# Mutating a nanobody against bis(5'-nucleosyl)-tetraphosphatase

The target is bis(5'-nucleosyl)-tetraphosphatase [asymmetrical] from a Planctomycetota bacterium.

Target sequence: MPGVAVPVPPNRRPARGTPEDPIWGAGVIVWRPAAAGPEFLLLRNALHRTWGFAKGHMDREDDDLEQTALRELAEETGLRLRPTDLLPGFADVSSYRPGRRWKRVVLFLARLPDGAEILPSEEHDRFGWFGSEAALERLHHQELKRSLIRAVWRLGLESPAR

Starting nanobody, numbered sequentially along its chain: DVQLVESGGGLVQAGGSLGLSCAASGTSISDGTVGWYRQAPGKQREMVATSVRADLLLYADSAKGRFTISRDNAKNTVYLQMNSLKPEDTAVYYCNYFIPGDGVGNDDYWGQGTQVTVSS

The predicted pose of the binder on its target:
Amino acid sequence: MPGVAVPVPPNRRPARGTPEDPIWGAGVIVWRPAAAGPEFLLLRNALHRTWGFAKGHMDREDDDLEQTALRELAEETGLRLRPTDLLPGFADVSSYRPGRRWKRVVLFLARLPDGAEILPSEEHDRFGWFGSEAALERLHHQELKRSLIRAVWRLGLESPAR
Amino acid sequence: DVQLVESGGGLVQAGGSLGLSCAASGTSISDGTVGWYRQAPGKQREMVATSVRADLLLYADSAKGRFTISRDNAKNTVYLQMNSLKPEDTAVYYCNYFIPGDGVGNDDYWGQGTQVTVSS
């Protein structure tokens, strides 16, 4: 679906963490083809013991949220993707308040490049490749489950037998 | 102006069956993703079954082989047939709808829920 606009955060100094001025972040849902359908990369946070996607907060040096997502992906998994590796027209946006501050996270979608290996950072004590149902089971937060379902929906458009 | 109304909950003996319905208004479910979630007291809301599209269904491990999600796009209604019910299935069941291709914001719609109680 072309034309989904990637949100652009305000040109502001530190975010206040309110619904109107949230802390921005970005990440990438990485998938690979498998015999029973797509498999998704999940990482388990070593501290919180929760499964999620590679994502993190926007840094000052990031030009946009795509760069945030790609930087966080490389830091957390060793995968070095280019903006052209991100699926055009897919940008899943979630807003939530995990503590006292509102966050807004944009998740992009990318296929694992042939031959690429995952080298997780120390922030994550486990990773794995999970089919759609197994990934939904492992994802703790409803917002992440919704992001995965949107990815599954989008990938299903490319599989007419499905 | 989107509304989802669940019905069909109630009290049922373990091993029994129950069918839930969710009638949607204010939107067409044919363009979107519909699903069933449940929440037991003191627990987090969890996905039970999702119809990502009419021909693409996902189930939680706890539901596989026992529950069936289906939809009737002409009636704008989604169903959950629950068989072989266990006391652990006791929960409030919620219908959920969203347009997956939008990719913007938290624009899910939820019903008010219907109680399912499975007695030993």

Every structure and outcome here comes from a model's prediction, and none from an experiment.

## Mutant 1

Does changing the binder's leucine 58 to lysine disrupt association with the target? Yes, predicted association is severely disrupted. In the starting design, our baseline, this CDR2 leucine rests against the target's helical Ser132, Glu133 and Leu136. With lysine, no reliable complex emerges. The patch probably needs nonpolar bulk more than a charge partner for Glu133.

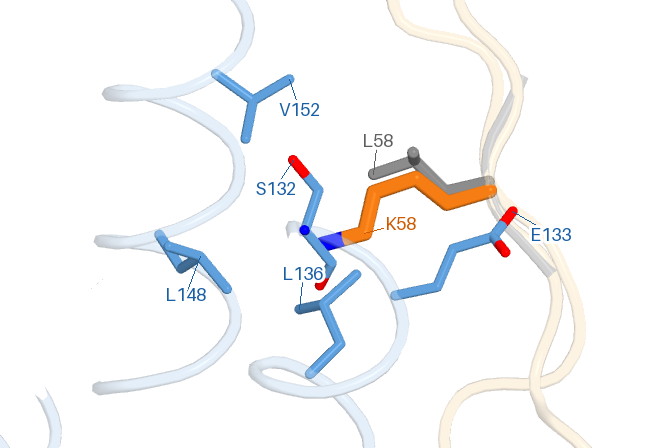
Leucine 58 to lysine, overlaid on the earlier pose near Ser132, Glu133 and Leu136, with the old side chain gray, the new one orange and target residues blue. In every panel, a dashed line is a polar contact in that particular model; a bond that most other predictions lack is treated as absent in the text.

## Mutant 2

Does aspartate 55 to threonine hurt binding? No, predicted binding is essentially unchanged, and the baseline stays. Neither side chain at this CDR2 position makes steady contact with the target. The pose shifts, with gains and losses elsewhere that apparently cancel.

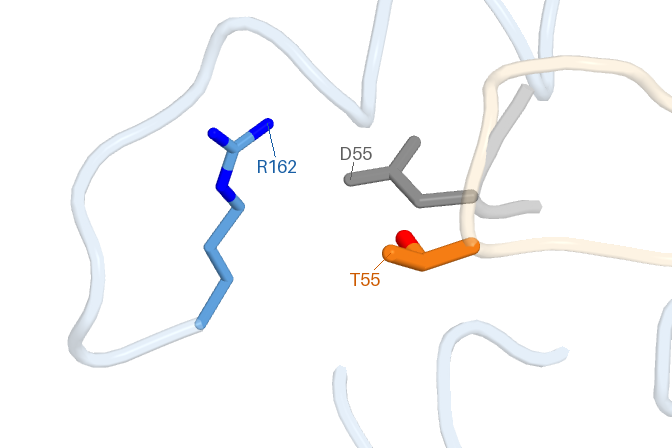
Aspartate 55 to threonine, with the target's Arg162.

## Mutant 3

Could you tell me whether arginine 53 to glutamate, leucine 56 to valine and leucine 58 to valine together improve affinity? No, predicted affinity drops sharply. In the baseline's CDR2, Arg53 lies against the target's Trp153, Leu56 grazes its Val152, and Leu58 covers the patch around its Leu136. The mutant cannot be placed with confidence. Charge reversal and shorter side chains could each contribute.

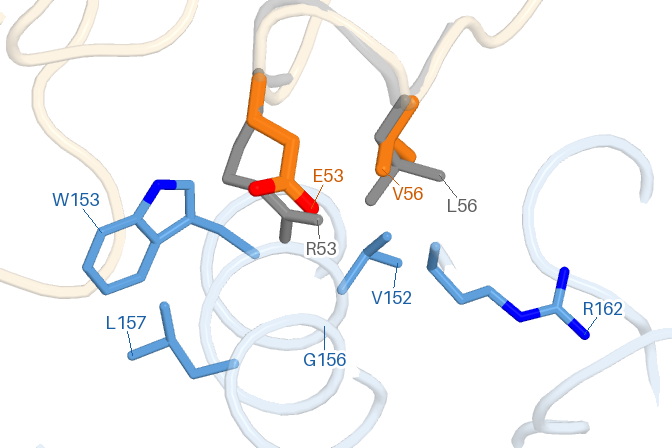
Arginine 53 to glutamate and leucine 56 to valine, overlaid on the earlier pose near the target's Val152 and Trp153.

## Mutant 4

If we swap valine 52 to tryptophan, does the binder hold on any differently? Yes, it is predicted to lose much of its hold. Val52, in CDR2, nestles against the target's helical Ile149 and Trp153. Tryptophan leaves the pose uncertain, probably because its rings are too large for that space.

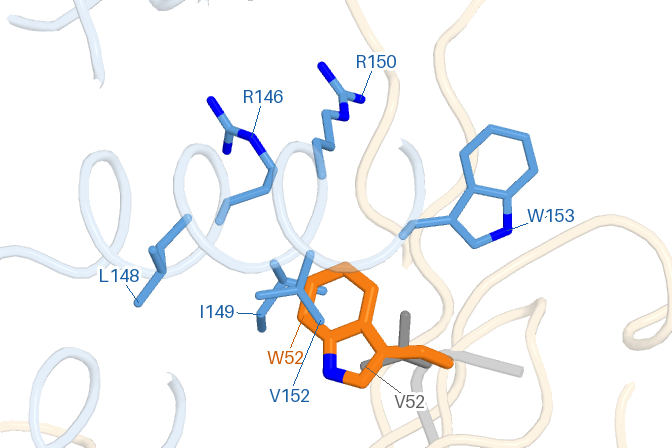
Valine 52 to tryptophan, overlaid on the earlier pose near the target's Ile149 and Trp153.

## Mutant 5

Does valine 52 to alanine disrupt association? Yes, predicted association is badly disrupted, with no dependable pose. Alanine lacks the branches that reach the target's Ile149 and Trp153. Since both larger and smaller residues fare poorly, the site seems to need a close fit in size.

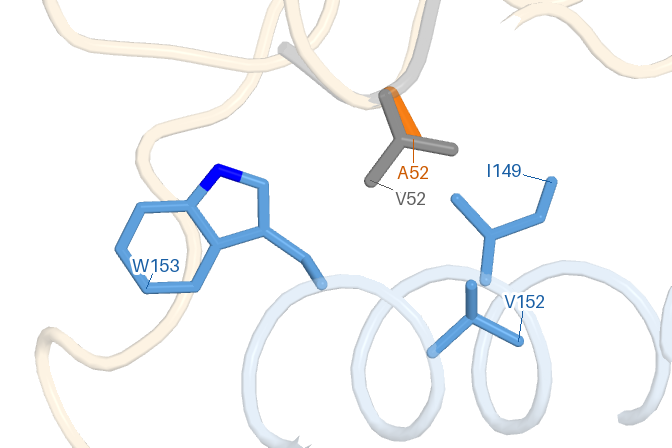
Valine 52 to alanine, with the target's Ile149, Val152 and Trp153.

## Mutant 6

Do leucine 58 to glycine, glycine 105 to leucine and asparagine 106 to glutamine hurt binding? Yes, predicted binding suffers greatly. In the baseline's CDR3, Gly105 brushes the target's Val93 and Arg150, while Asn106 meets its Ser94 and hydrogen-bonds to its Ser95 backbone. The mutant has no trustworthy pose. Removing the Leu58 side chain is a plausible cause, but the CDR3 mutations may share the blame.

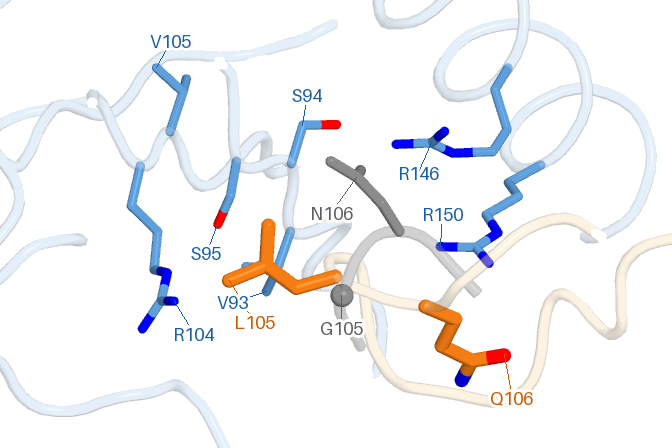
Asparagine 106 to glutamine and glycine 105 to leucine, overlaid on the earlier pose near the target's Val93, Ser94 and Ser95.

## Mutant 7

Does glycine 103 to valine improve affinity? No, predicted affinity is steady, and the mutation is set aside. This CDR3 residue trades a backbone hydrogen bond with the target's strand residue Val93 for packing against its loop residue Val4. The binder's Asp102 gains a salt bridge to the target's Arg154, while the binder's Met47 leaves the target's Leu136. The exchanges appear to balance.

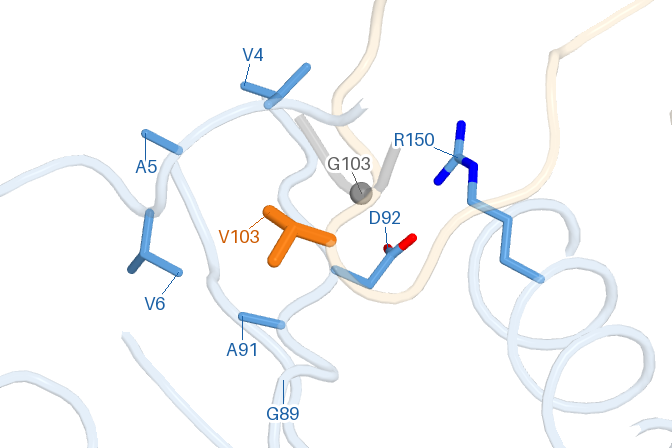
Glycine 103 to valine, with the target's Val4, Ala91 and Asp92.

## Mutant 8

If we swap leucine 57 to tyrosine, tyrosine 59 to glutamine and aspartate 108 to glutamate, does the hold change? Yes, the predicted hold weakens. In the baseline's CDR2, Leu57 skims the target's Glu133 and the Tyr59 backbone hydrogen-bonds to it. Asp108, in CDR3, forms a salt bridge with the target's Arg146. Glutamate keeps that charge at a longer reach, but with the pose unresolved, no single mutation can be blamed.

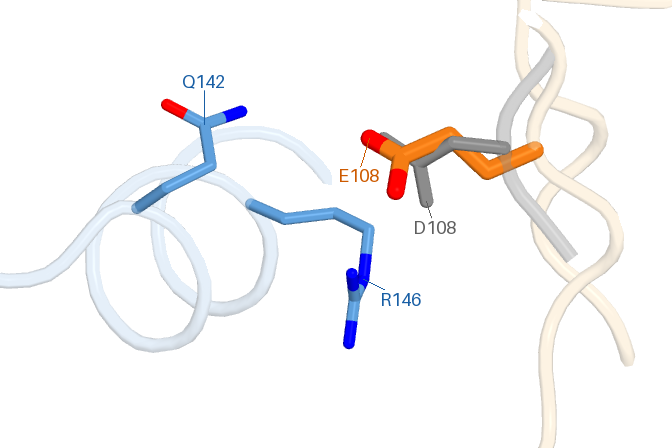
Aspartate 108 to glutamate, overlaid on the earlier pose near the target's Gln142 and Arg146.

## Mutant 9

Does arginine 53 to histidine disrupt association? Yes, predicted association is disrupted, and the binder's placement becomes uncertain. Arginine's long, positively charged side chain suits an aromatic partner such as the target's Trp153. Histidine is shorter and mostly neutral, so it probably substitutes poorly.

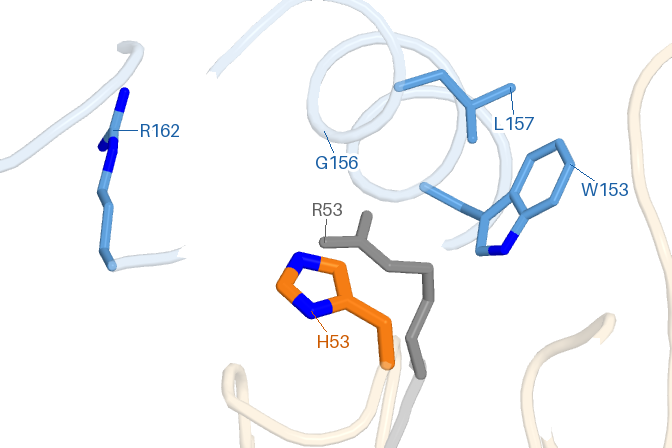
Arginine 53 to histidine, with the target's Trp153, Gly156 and Leu157.

## Mutant 10

Does phenylalanine 98 to methionine hurt binding? No, it is predicted to help, and this mutant becomes the baseline. In CDR3, Phe98 packs against the target's Arg146, Ile149 and Arg150, and methionine keeps Arg146 and Ile149.

The binder's Asp31 backbone now hydrogen-bonds to the target's Trp153, while the binder's Arg53 bonds to the Trp153 backbone and reaches the target's Leu157. The binder's Val52 loses Ile149, and its Gly103 loses the bond to Val93. A flexible nonpolar chain may let the binder settle better along the helix.

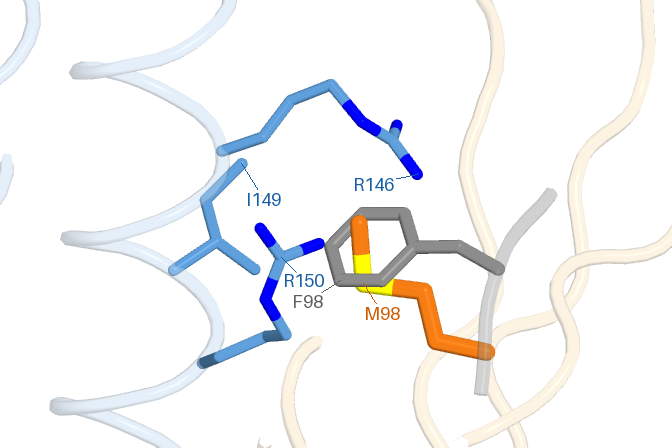
Phenylalanine 98 to methionine, with the target's Arg146, Ile149 and Arg150.

## Mutant 11

Could you tell me whether leucine 58 to serine improves affinity? No, predicted affinity falls steeply. Serine only skims the target's Glu133 and Leu136 and misses its Ser132. The binder's Tyr59 and Asp61 also lose their backbone hydrogen bonds to the target's Glu133 and Glu137. New contacts elsewhere do not compensate, again suggesting that position 58 needs nonpolar bulk.

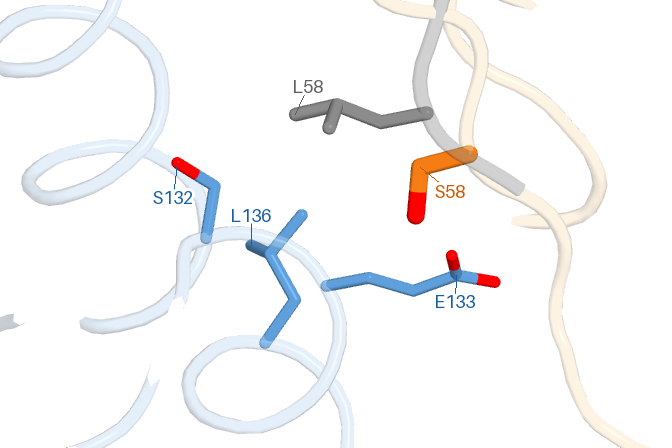
Leucine 58 to serine, with the target's Ser132, Glu133 and Leu136.

## Mutant 12

If we swap proline 100 to leucine, does the binder hold on differently? Yes, its predicted hold loosens. Pro100, in CDR3, sits against the target's Trp153, whereas leucine merely brushes the target's Asp92 and Arg150. The pose shifts, separating the binder's Met98 from Arg146 and breaking its Asp102 salt bridge to Arg154. Proline's rigid ring may keep the loop in shape.

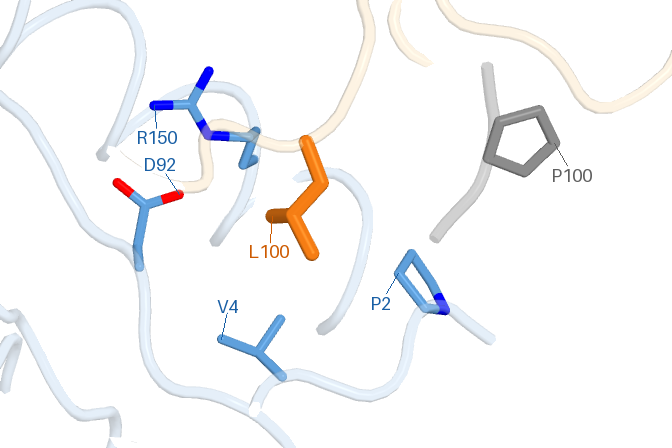
Proline 100 to leucine, with the old binder overlaid on the new pose near the target's Asp92 and Arg150.

## Mutant 13

Do aspartate 55 to isoleucine, proline 100 to methionine and glycine 101 to asparagine disrupt association? Yes, predicted association weakens. Position 55 loses a faint touch on the target's Ala161, and position 101 trades one on Trp153 for others on Val4 and Arg150. The binder's Met100 packs on both Arg150 and Trp153, but its Arg53 loses the bond to the Trp153 backbone. This fits a shaping role for proline, though the combination cannot prove it.

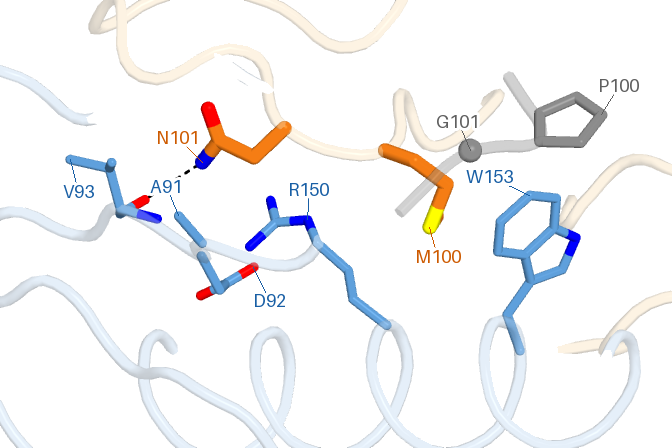
Glycine 101 to asparagine and proline 100 to methionine, with the old binder overlaid on the new pose near the target's Arg150 and Trp153.

## Mutant 14

Does valine 104 to alanine hurt binding? No, predicted binding is about the same, and valine stays. This CDR3 valine packs against the target's Val4 and Ala91, with a backbone hydrogen bond to Ala91. Alanine only grazes Ala91, while the binder's Thr50 gains contact with the target's Ile149. The loop's contacts here seem dispensable.

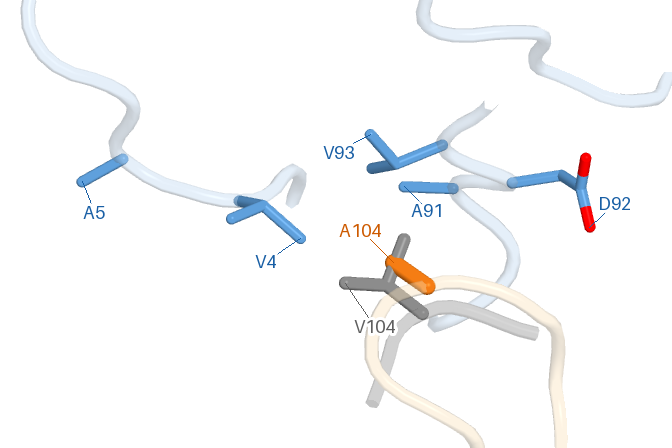
Valine 104 to alanine, with the target's Val4 and Ala91.

## Mutant 15

Do leucine 58 to phenylalanine, aspartate 102 to arginine and glycine 103 to valine improve affinity? Yes, predicted affinity improves, and all three enter the baseline. Phe58 keeps leucine's contacts and extends to the target's Val152. Arg102 gives up aspartate's salt bridge to the target's Arg154 and finds no steady partner. Val103 packs against the target's Phe90, Asp92 and Arg150, where glycine made only light contacts. The binder's Lys64 also pairs with the target's Glu137.

The larger nonpolar surface of Phe58 is a plausible explanation, especially as Val103 alone made little difference on an earlier baseline, but its effect is not isolated.

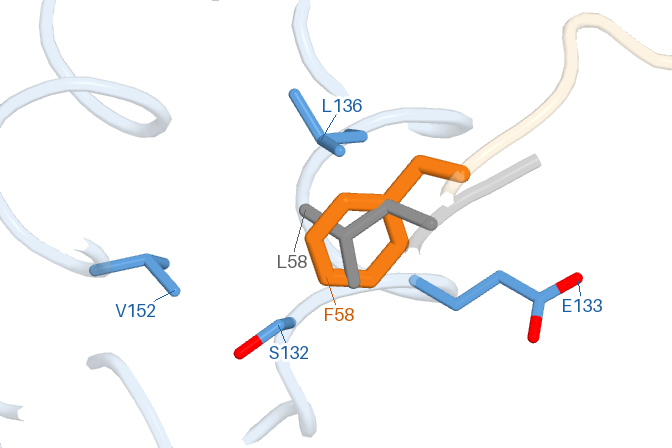
Leucine 58 to phenylalanine, with the target's Ser132, Glu133, Leu136 and Val152.

## Mutant 16

If we swap glycine 32 to isoleucine, does the hold change? Not really; it is predicted to be much as before, so glycine stays. This CDR1 glycine brushes the target's Trp153, while isoleucine makes no lasting contact. The binder's Ile99 gains a backbone hydrogen bond to the target's Arg150 as its Val103 loses contact there, apparently an even trade.

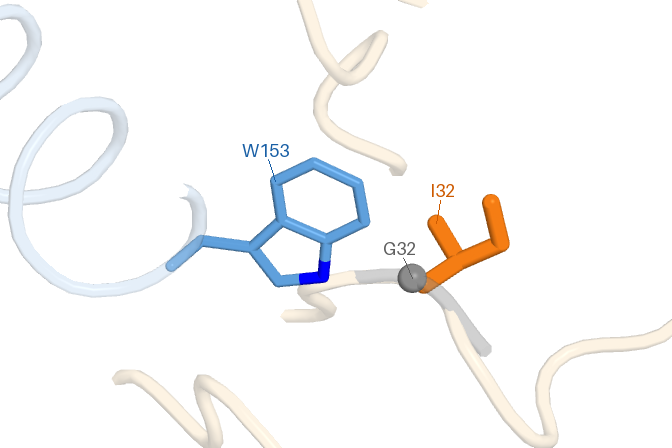
Glycine 32 to isoleucine, with the target's Trp153.

## Mutant 17

Does leucine 56 to lysine disrupt association? No, predicted association is promoted, and lysine joins the baseline. Leucine lightly touches the target's Val152, and lysine does likewise while also brushing its Ser132. The binder's Phe58 gains packing against the target's Ile149. A charged residue may suit this peripheral spot, but such light contacts do not fully explain the gain.

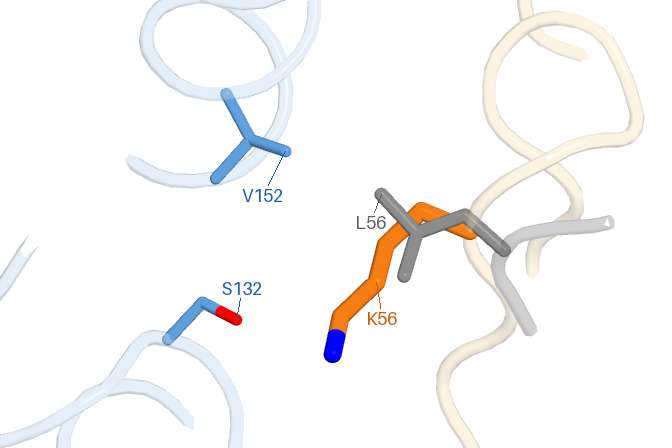
Leucine 56 to lysine, with the target's Ser132 and Val152.

## Mutant 18

Does threonine 33 to serine hurt binding? Yes, predicted binding is weaker, so threonine stays. Both side chains at this CDR1 position only graze the target's Ile149 and Trp153, but the binder's Met98 loses the contact with the target's Arg150 that it makes in the current baseline. Threonine's methyl group may support nearby packing, though its own contacts do not explain the loss.

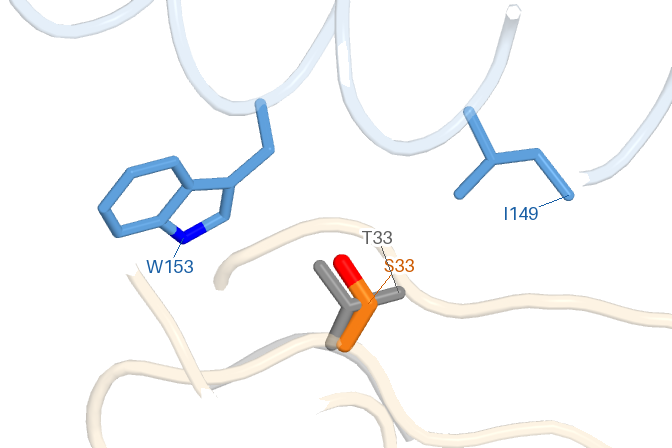
Threonine 33 to serine, with the target's Ile149 and Trp153.

## What the predictions favor

The best design is mutant 17, which carries Lys56, Phe58, Met98, Arg102 and Val103. It has a confidently modelled interface and is predicted to bind far better than the starting design.

Final sequence: DVQLVESGGGLVQAGGSLGLSCAASGTSISDGTVGWYRQAPGKQREMVATSVRADKLFYADSAKGRFTISRDNAKNTVYLQMNSLKPEDTAVYYCNYMIPGRVVGNDDYWGQGTQVTVSS

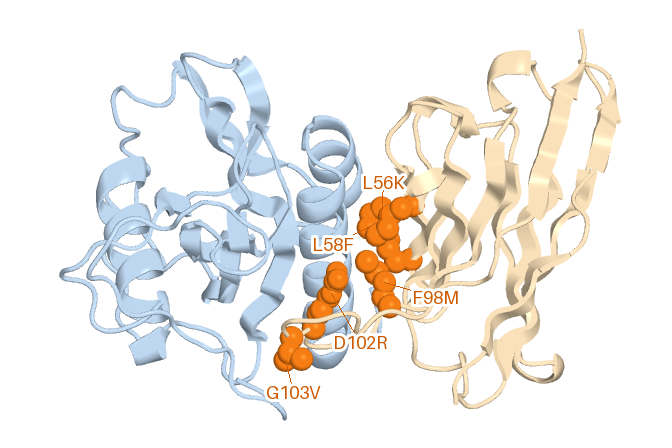
The final complex, with the target pale blue, the binder pale orange and the side chains that differ from the start as orange spheres.

The predictions favor close nonpolar packing on the target's helices, around Leu136, Ile149, Val152 and Trp153. On the binder, that means a large hydrophobic residue at 58, valine at 52 and flexible methionine at 98. Arg53 and Pro100 complete the packing on Trp153, and Thr33 is preferred nearby. Charge pairs accompany this core, joining the binder's Asp108 to the target's Arg146 and Arg150, and its Lys64 to the target's Glu137, though neither is tested alone.

Binder positions 32, 55, 103 and 104 tolerate the single mutations tried, and 56 favors lysine over leucine. The predictions argue against small or charged residues at 58, much larger or smaller ones at 52, serine at 33, and replacing Arg53 or Pro100.